User: A loop methionine marks the binding site on this target, an Immunity protein 35 domain-containing protein from Actinomycetes.

The target sequence is: MISRDEADRIARDYVAREFPPMEGAEDIVIDDAATIERPYGWLFTCATATYVRTRDPDQGLAGVGPLLILREDGRLIPYTSIYTNEAALREYEQQHGVELG

The starting minibinder is: MNEEKVKEVKENLEELIKNGYDEEVIKKVLDGLEEIIDSEDEEKKKILRGLREYLKEKFEKFTAHPSKNKGKRDRFARNISKEILAVLEKN

How do they meet?

Model: The binder's third and fourth helices lie mostly against target loops. All structures and outcomes here come from computation, not from measured affinities. Each candidate is built on and compared with the reference, the best design so far. Residues belong to the binder unless assigned to the target.

User: What do Arg75Leu and Arg78Leu do together?

Model: In helix 4, Arg75 hydrogen-bonds to the backbone of target Pro20 and Glu26 and touches target Ile28, while Arg78 rests on target Met22. Predicted binding is weaker. Leu78 still meets that methionine, but Leu75 rests only on target Ala25. Leucine's side chain cannot donate hydrogen bonds, a likely part of the cost.

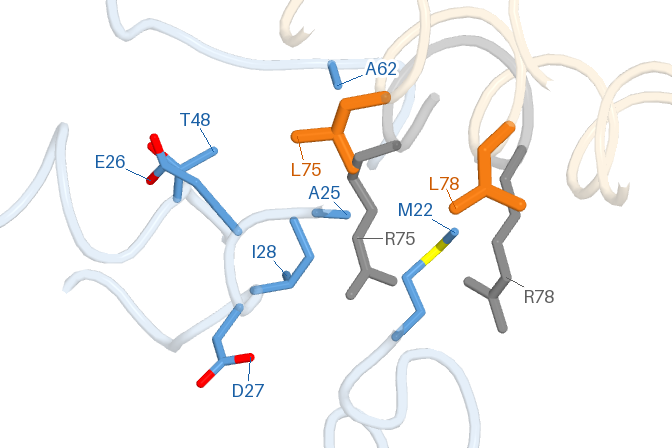
Arg75Leu and Arg78Leu, with old side chains gray, new ones orange, and target residues including Met22, Ala25 and Glu26 blue. Only one of the repeated predictions is pictured each time, with dashes for its possible hydrogen bonds; the description keeps to bonds found in a majority of the models.

User: And Ile47Pro, in helix 3?

Model: Ile47 only grazes target Thr80, Ile82 and Tyr83. The edit is predicted to be harmful. The candidate cannot be placed reliably, though proline, lacking a backbone NH, may disturb the helix.

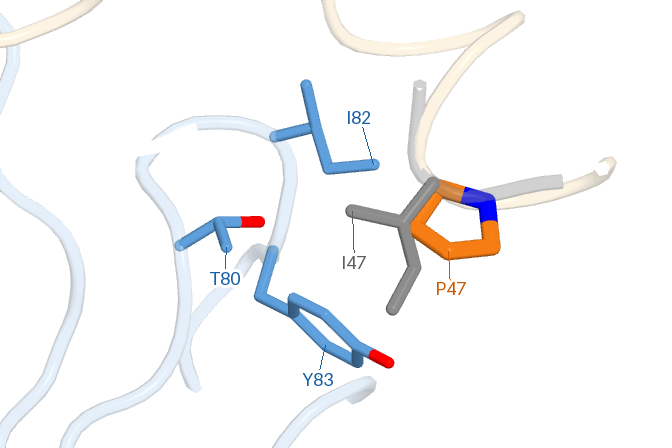
Ile47Pro beside target Thr80, Ile82 and Tyr83.

User: What about reversing a charge with Glu83Arg?

Model: Glu83, in helix 4, hydrogen-bonds to the backbone of target Gly65 and Ser81 and to that serine's side chain, and touches target Thr80. Predicted affinity is far lower. No dependable arrangement emerges, but arginine presumably cannot replace a carboxylate as a hydrogen-bond acceptor.

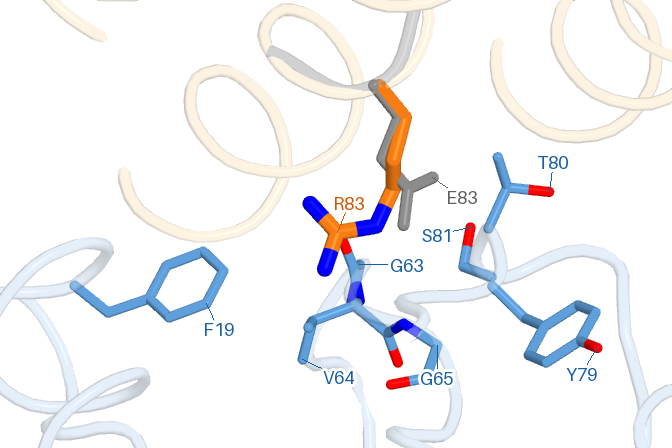
Glu83Arg, overlaid on the reference pose, with target Gly65, Thr80 and Ser81.

User: How does Glu43Ser with Asn79Val fare?

Model: Glu43 in helix 3 brushes target Gln95. Asn79 in helix 4 lies against target Phe19 and Gly63 and hydrogen-bonds to the backbone of target Ala62. The pair is predicted to be deleterious. Ser43 has no stable partner, and Val79 touches target Phe19 and Val64 without the hydrogen bond. Phe76's packing and Lys82's salt bridge also go, so several losses may contribute.

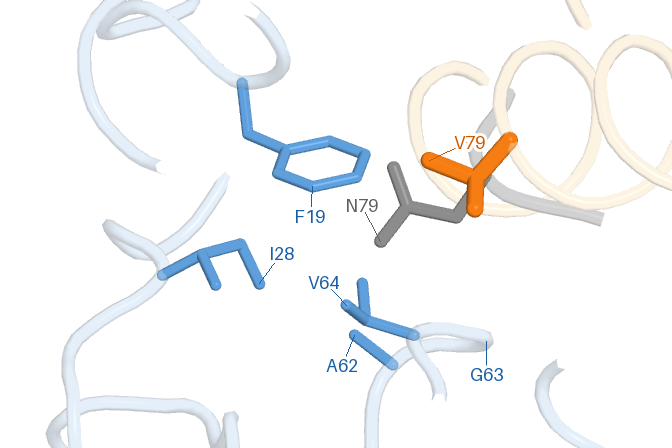
Asn79Val among target Phe19, Ala62 and Val64.

User: What happens with Arg78Phe?

Model: Arg78 leans on target Met22. With phenylalanine, predicted binding is stronger, and this candidate becomes the reference. Phe78 reaches both target Phe19 and Met22, and an aromatic ring probably suits that nonpolar pair better than a flexible, charged chain.

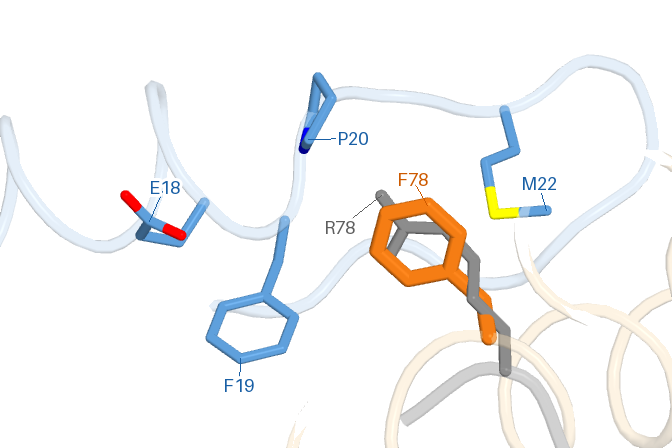
Arg78Phe next to target Phe19 and Met22.

User: And Asp74Asn with Arg75Met, both in helix 4?

Model: Asp74 skims target Met22, while Arg75 bonds to the backbone of target Pro20 and Glu26. Predicted affinity is much lower. Asn74 stays peripheral, and Met75 touches target Ala25 and Ile28 without those bonds; Glu83 also loses its bond to target Gly65. As with leucine, nonpolar contact seems a poor substitute at position 75, though neither candidate isolates it.

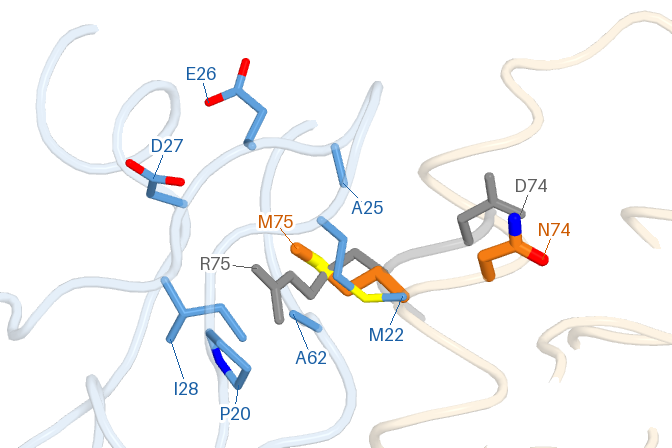
Arg75Met and Asp74Asn near target Pro20, Met22, Glu26 and Ile28.

User: What does Leu51Tyr do?

Model: Leu51, in helix 3, sits against target Thr80 and Ile82. The edit is predicted to be very harmful. The new contacts are uncertain, but the rigid ring may fit poorly where leucine sits.

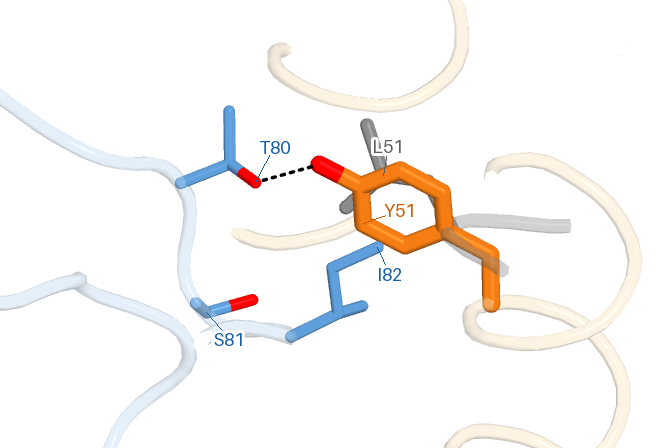
Leu51Tyr facing target Thr80, Ser81 and Ile82.

User: How about Asn69Gln with Phe76Trp?

Model: Asn69, in a loop, just reaches target Glu26, and Phe76, in helix 4, rests on target Leu61. This candidate has weaker predicted binding. Gln69 makes no lasting contact, Trp76 only grazes target Ala62 and Gly63, and Tyr54 leaves target Ser81. The larger ring may sit awkwardly against the target loop, although either edit could contribute.

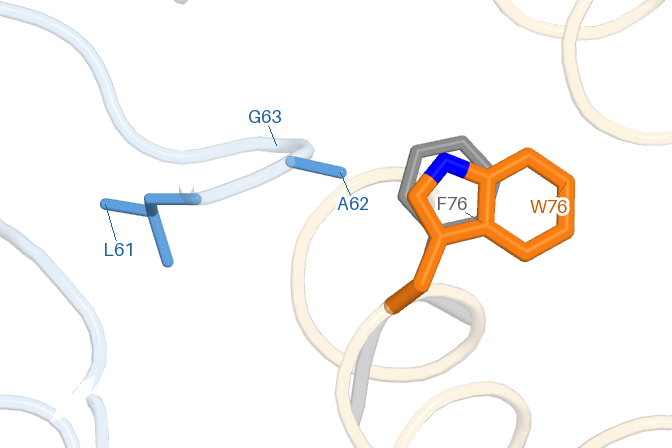
Phe76Trp by target Leu61, Ala62 and Gly63.

User: And Ile26Val?

Model: Ile26, in helix 2, has no persistent contact with the target. The edit is predicted to be neutral and is not kept. Val26 also stays off the interface, so one methylene less probably matters little.

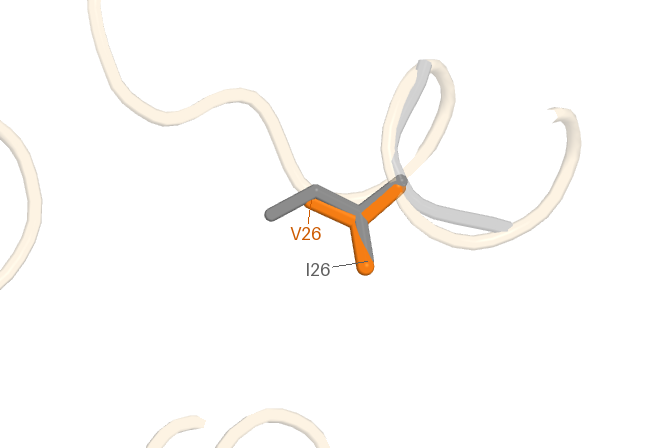
Ile26Val, with no target residue near enough to draw.

User: What comes of Asn79Phe with Glu83Thr?

Model: Both original side chains bond to the target's backbone, Asn79 at its Ala62 and Glu83 at its Gly65 and Ser81. Predicted binding is far weaker, and the binder's placement is unresolved. Phenylalanine cannot make asparagine's bond and threonine is probably too short for glutamate's, but their shares cannot be separated.

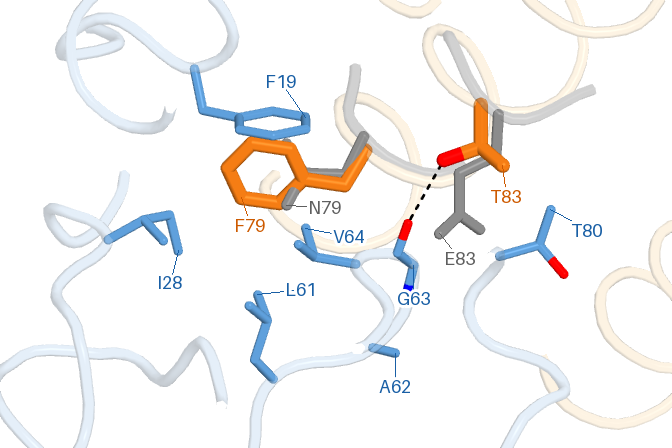
Asn79Phe and Glu83Thr with target Phe19, Ala62, Gly63 and Thr80.

User: And Leu51Arg with Glu83Arg?

Model: Leu51 covers target Thr80 and Ile82, and Glu83 holds target Gly65 and Ser81. The pair is predicted to be strongly deleterious, with no trustworthy model of the complex. Glu83Arg alone has a similar outcome, so this says little about Arg51.

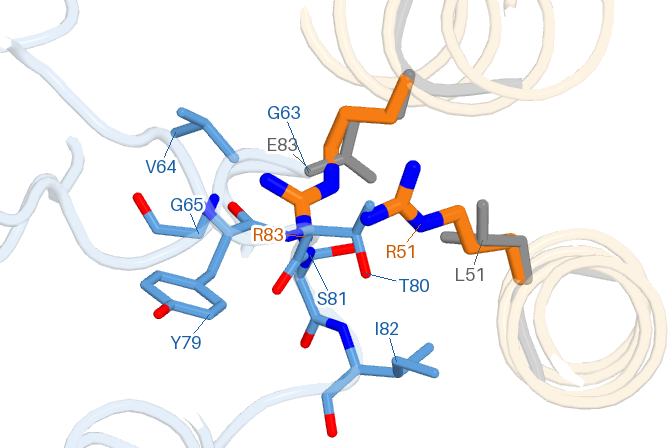
Glu83Arg and Leu51Arg, overlaid on the reference pose, near target Gly65, Ser81 and Ile82.

User: What about Leu51Glu with Lys82Asn?

Model: Leu51 meets target Thr80 and Ile82, while Lys82, in helix 4, forms a salt bridge and a backbone hydrogen bond with target Glu18. Much lower affinity is predicted. Glu51 keeps only target Ile82, and Asn82 loses its hold altogether. Both the missing charge pair and a carboxylate against a nonpolar side chain could be responsible.

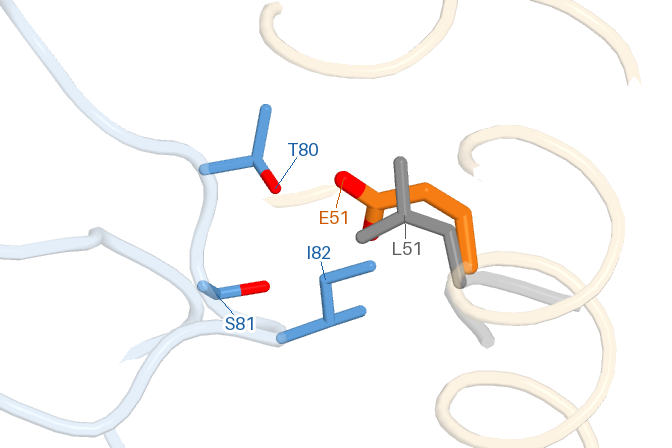
Leu51Glu beside target Thr80, Ser81 and Ile82.

User: How does Leu51Trp with Phe76Val compare?

Model: Leu51 lies on target Thr80 and Ile82, and Phe76 on target Leu61. Together the edits are predicted to be very harmful. Trp51 spans target Thr80, Ser81 and Ile82, but Tyr54 loses that serine and Val76 hardly reaches target Leu61. Crowding at one position and a gap at the other may both count.

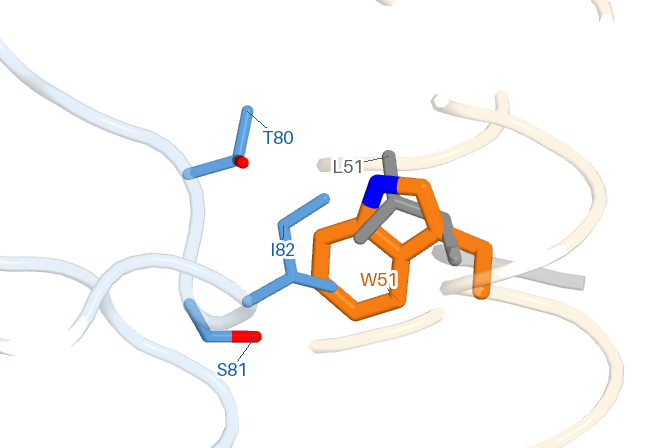
Leu51Trp against target Thr80, Ser81 and Ile82.

User: And Tyr54Ile with Phe62Tyr, in helix 3?

Model: Both old rings touch target Leu61, and Tyr54 also meets target Ser81. Predicted affinity is higher, so both edits enter the reference. Ile54 settles against target Ser81 and Ile82, while Tyr62 has no stable target contact. Ile80 gains target Gly63, though Asn79 loses its bond to target Ala62. Nonpolar packing on target Ile82 may explain the gain, but this pair alone cannot assign credit.

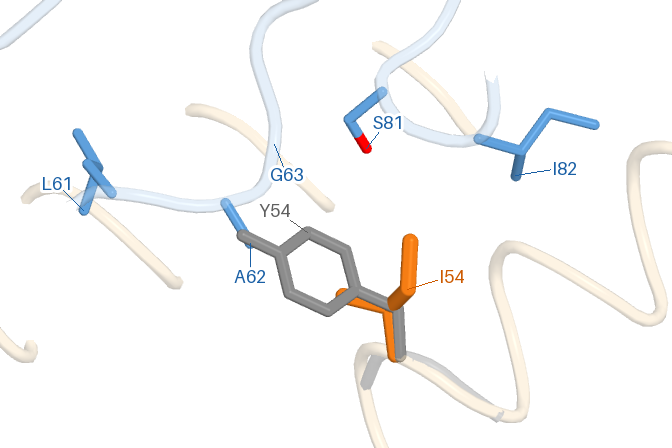
Tyr54Ile with target Leu61, Ser81 and Ile82.

User: What does Ile47Glu change?

Model: In this reference, Ile47 contacts target Thr80 and Ile82. The edit is predicted to be harmless, without a gain, so isoleucine stays. Glu47 hydrogen-bonds to the threonine and still touches target Ile82, perhaps an even trade.

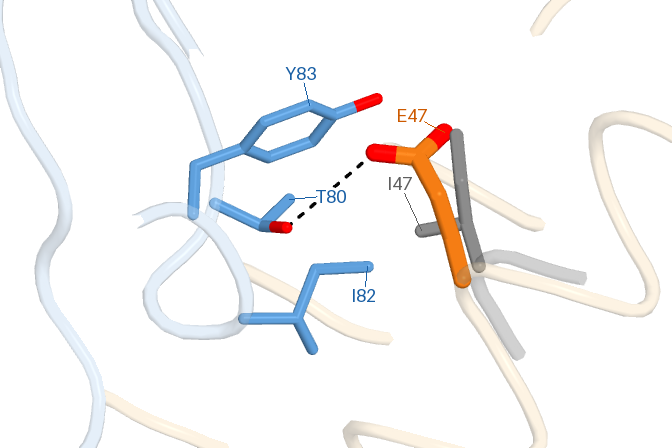
Ile47Glu near target Thr80, Ile82 and Tyr83.

User: What about the reversal Ile54Tyr, keeping Tyr62?

Model: Ile54 touches target Ser81 and Ile82. Restoring tyrosine makes predicted binding weaker. Tyr54 keeps only the serine, although Asn79 regains its bond to target Ala62. This isolates position 54 and suggests that the branched aliphatic chain fits target Ile82 better.

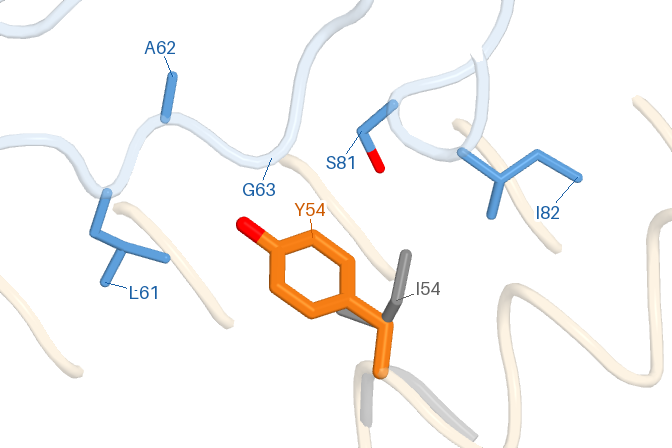
Ile54Tyr alongside target Leu61, Ser81 and Ile82.

User: And Phe76His?

Model: Phe76 now rests on target Ala62. The edit is predicted to be beneficial and joins the reference. His76 keeps that contact and adds a hydrogen bond to the alanine's backbone, as does Asn79, while Arg75 loses its bond to target Glu26. A compact polar ring probably suits the loop's available backbone.

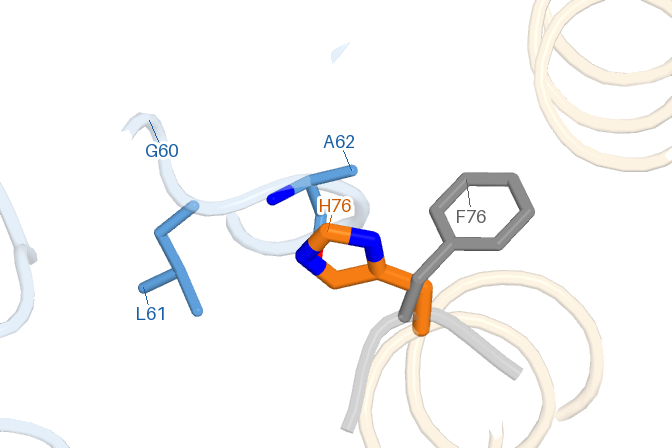
Phe76His beside target Gly60, Leu61 and Ala62.

User: Which design is best overall?

Model: It carries Tyr54Ile, Phe62Tyr, Phe76His and Arg78Phe. Its predicted binding is far stronger than the starting design's, and its interface is modelled with confidence.

Its sequence is: MNEEKVKEVKENLEELIKNGYDEEVIKKVLDGLEEIIDSEDEEKKKILRGLREILKEKFEKYTAHPSKNKGKRDRHAFNISKEILAVLEKN

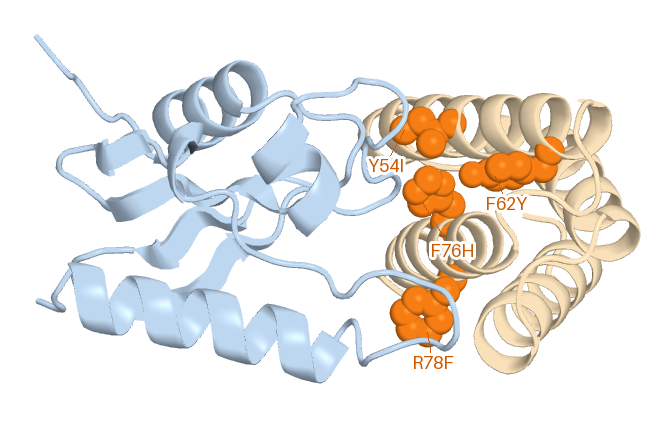
The final complex, with the target pale blue, the binder pale orange, and side chains that differ from the start as orange spheres.

User: What does this target want from a binder?

Model: The predictions favor moderately sized aliphatic side chains, Leu51 and Ile54, against target Ile82, with isoleucine or glutamate tolerated at position 47. They also favor an aromatic Phe78 against target Phe19 and Met22.

Much of the rest is polar recognition by helix 4. Arg75 bonds to the backbone of target Pro20, His76 and Asn79 to that of target Ala62, and Glu83 to target Ser81, while Lys82 pairs with target Glu18. Support for positions 75, 79 and 82 comes only from paired edits.

The predictions disfavor arginine at 83, proline at 47, and bulky or charged replacements at 51, where only tyrosine is tested alone. They also suggest avoiding nonpolar replacements for side chains that hydrogen-bond to the target's backbone.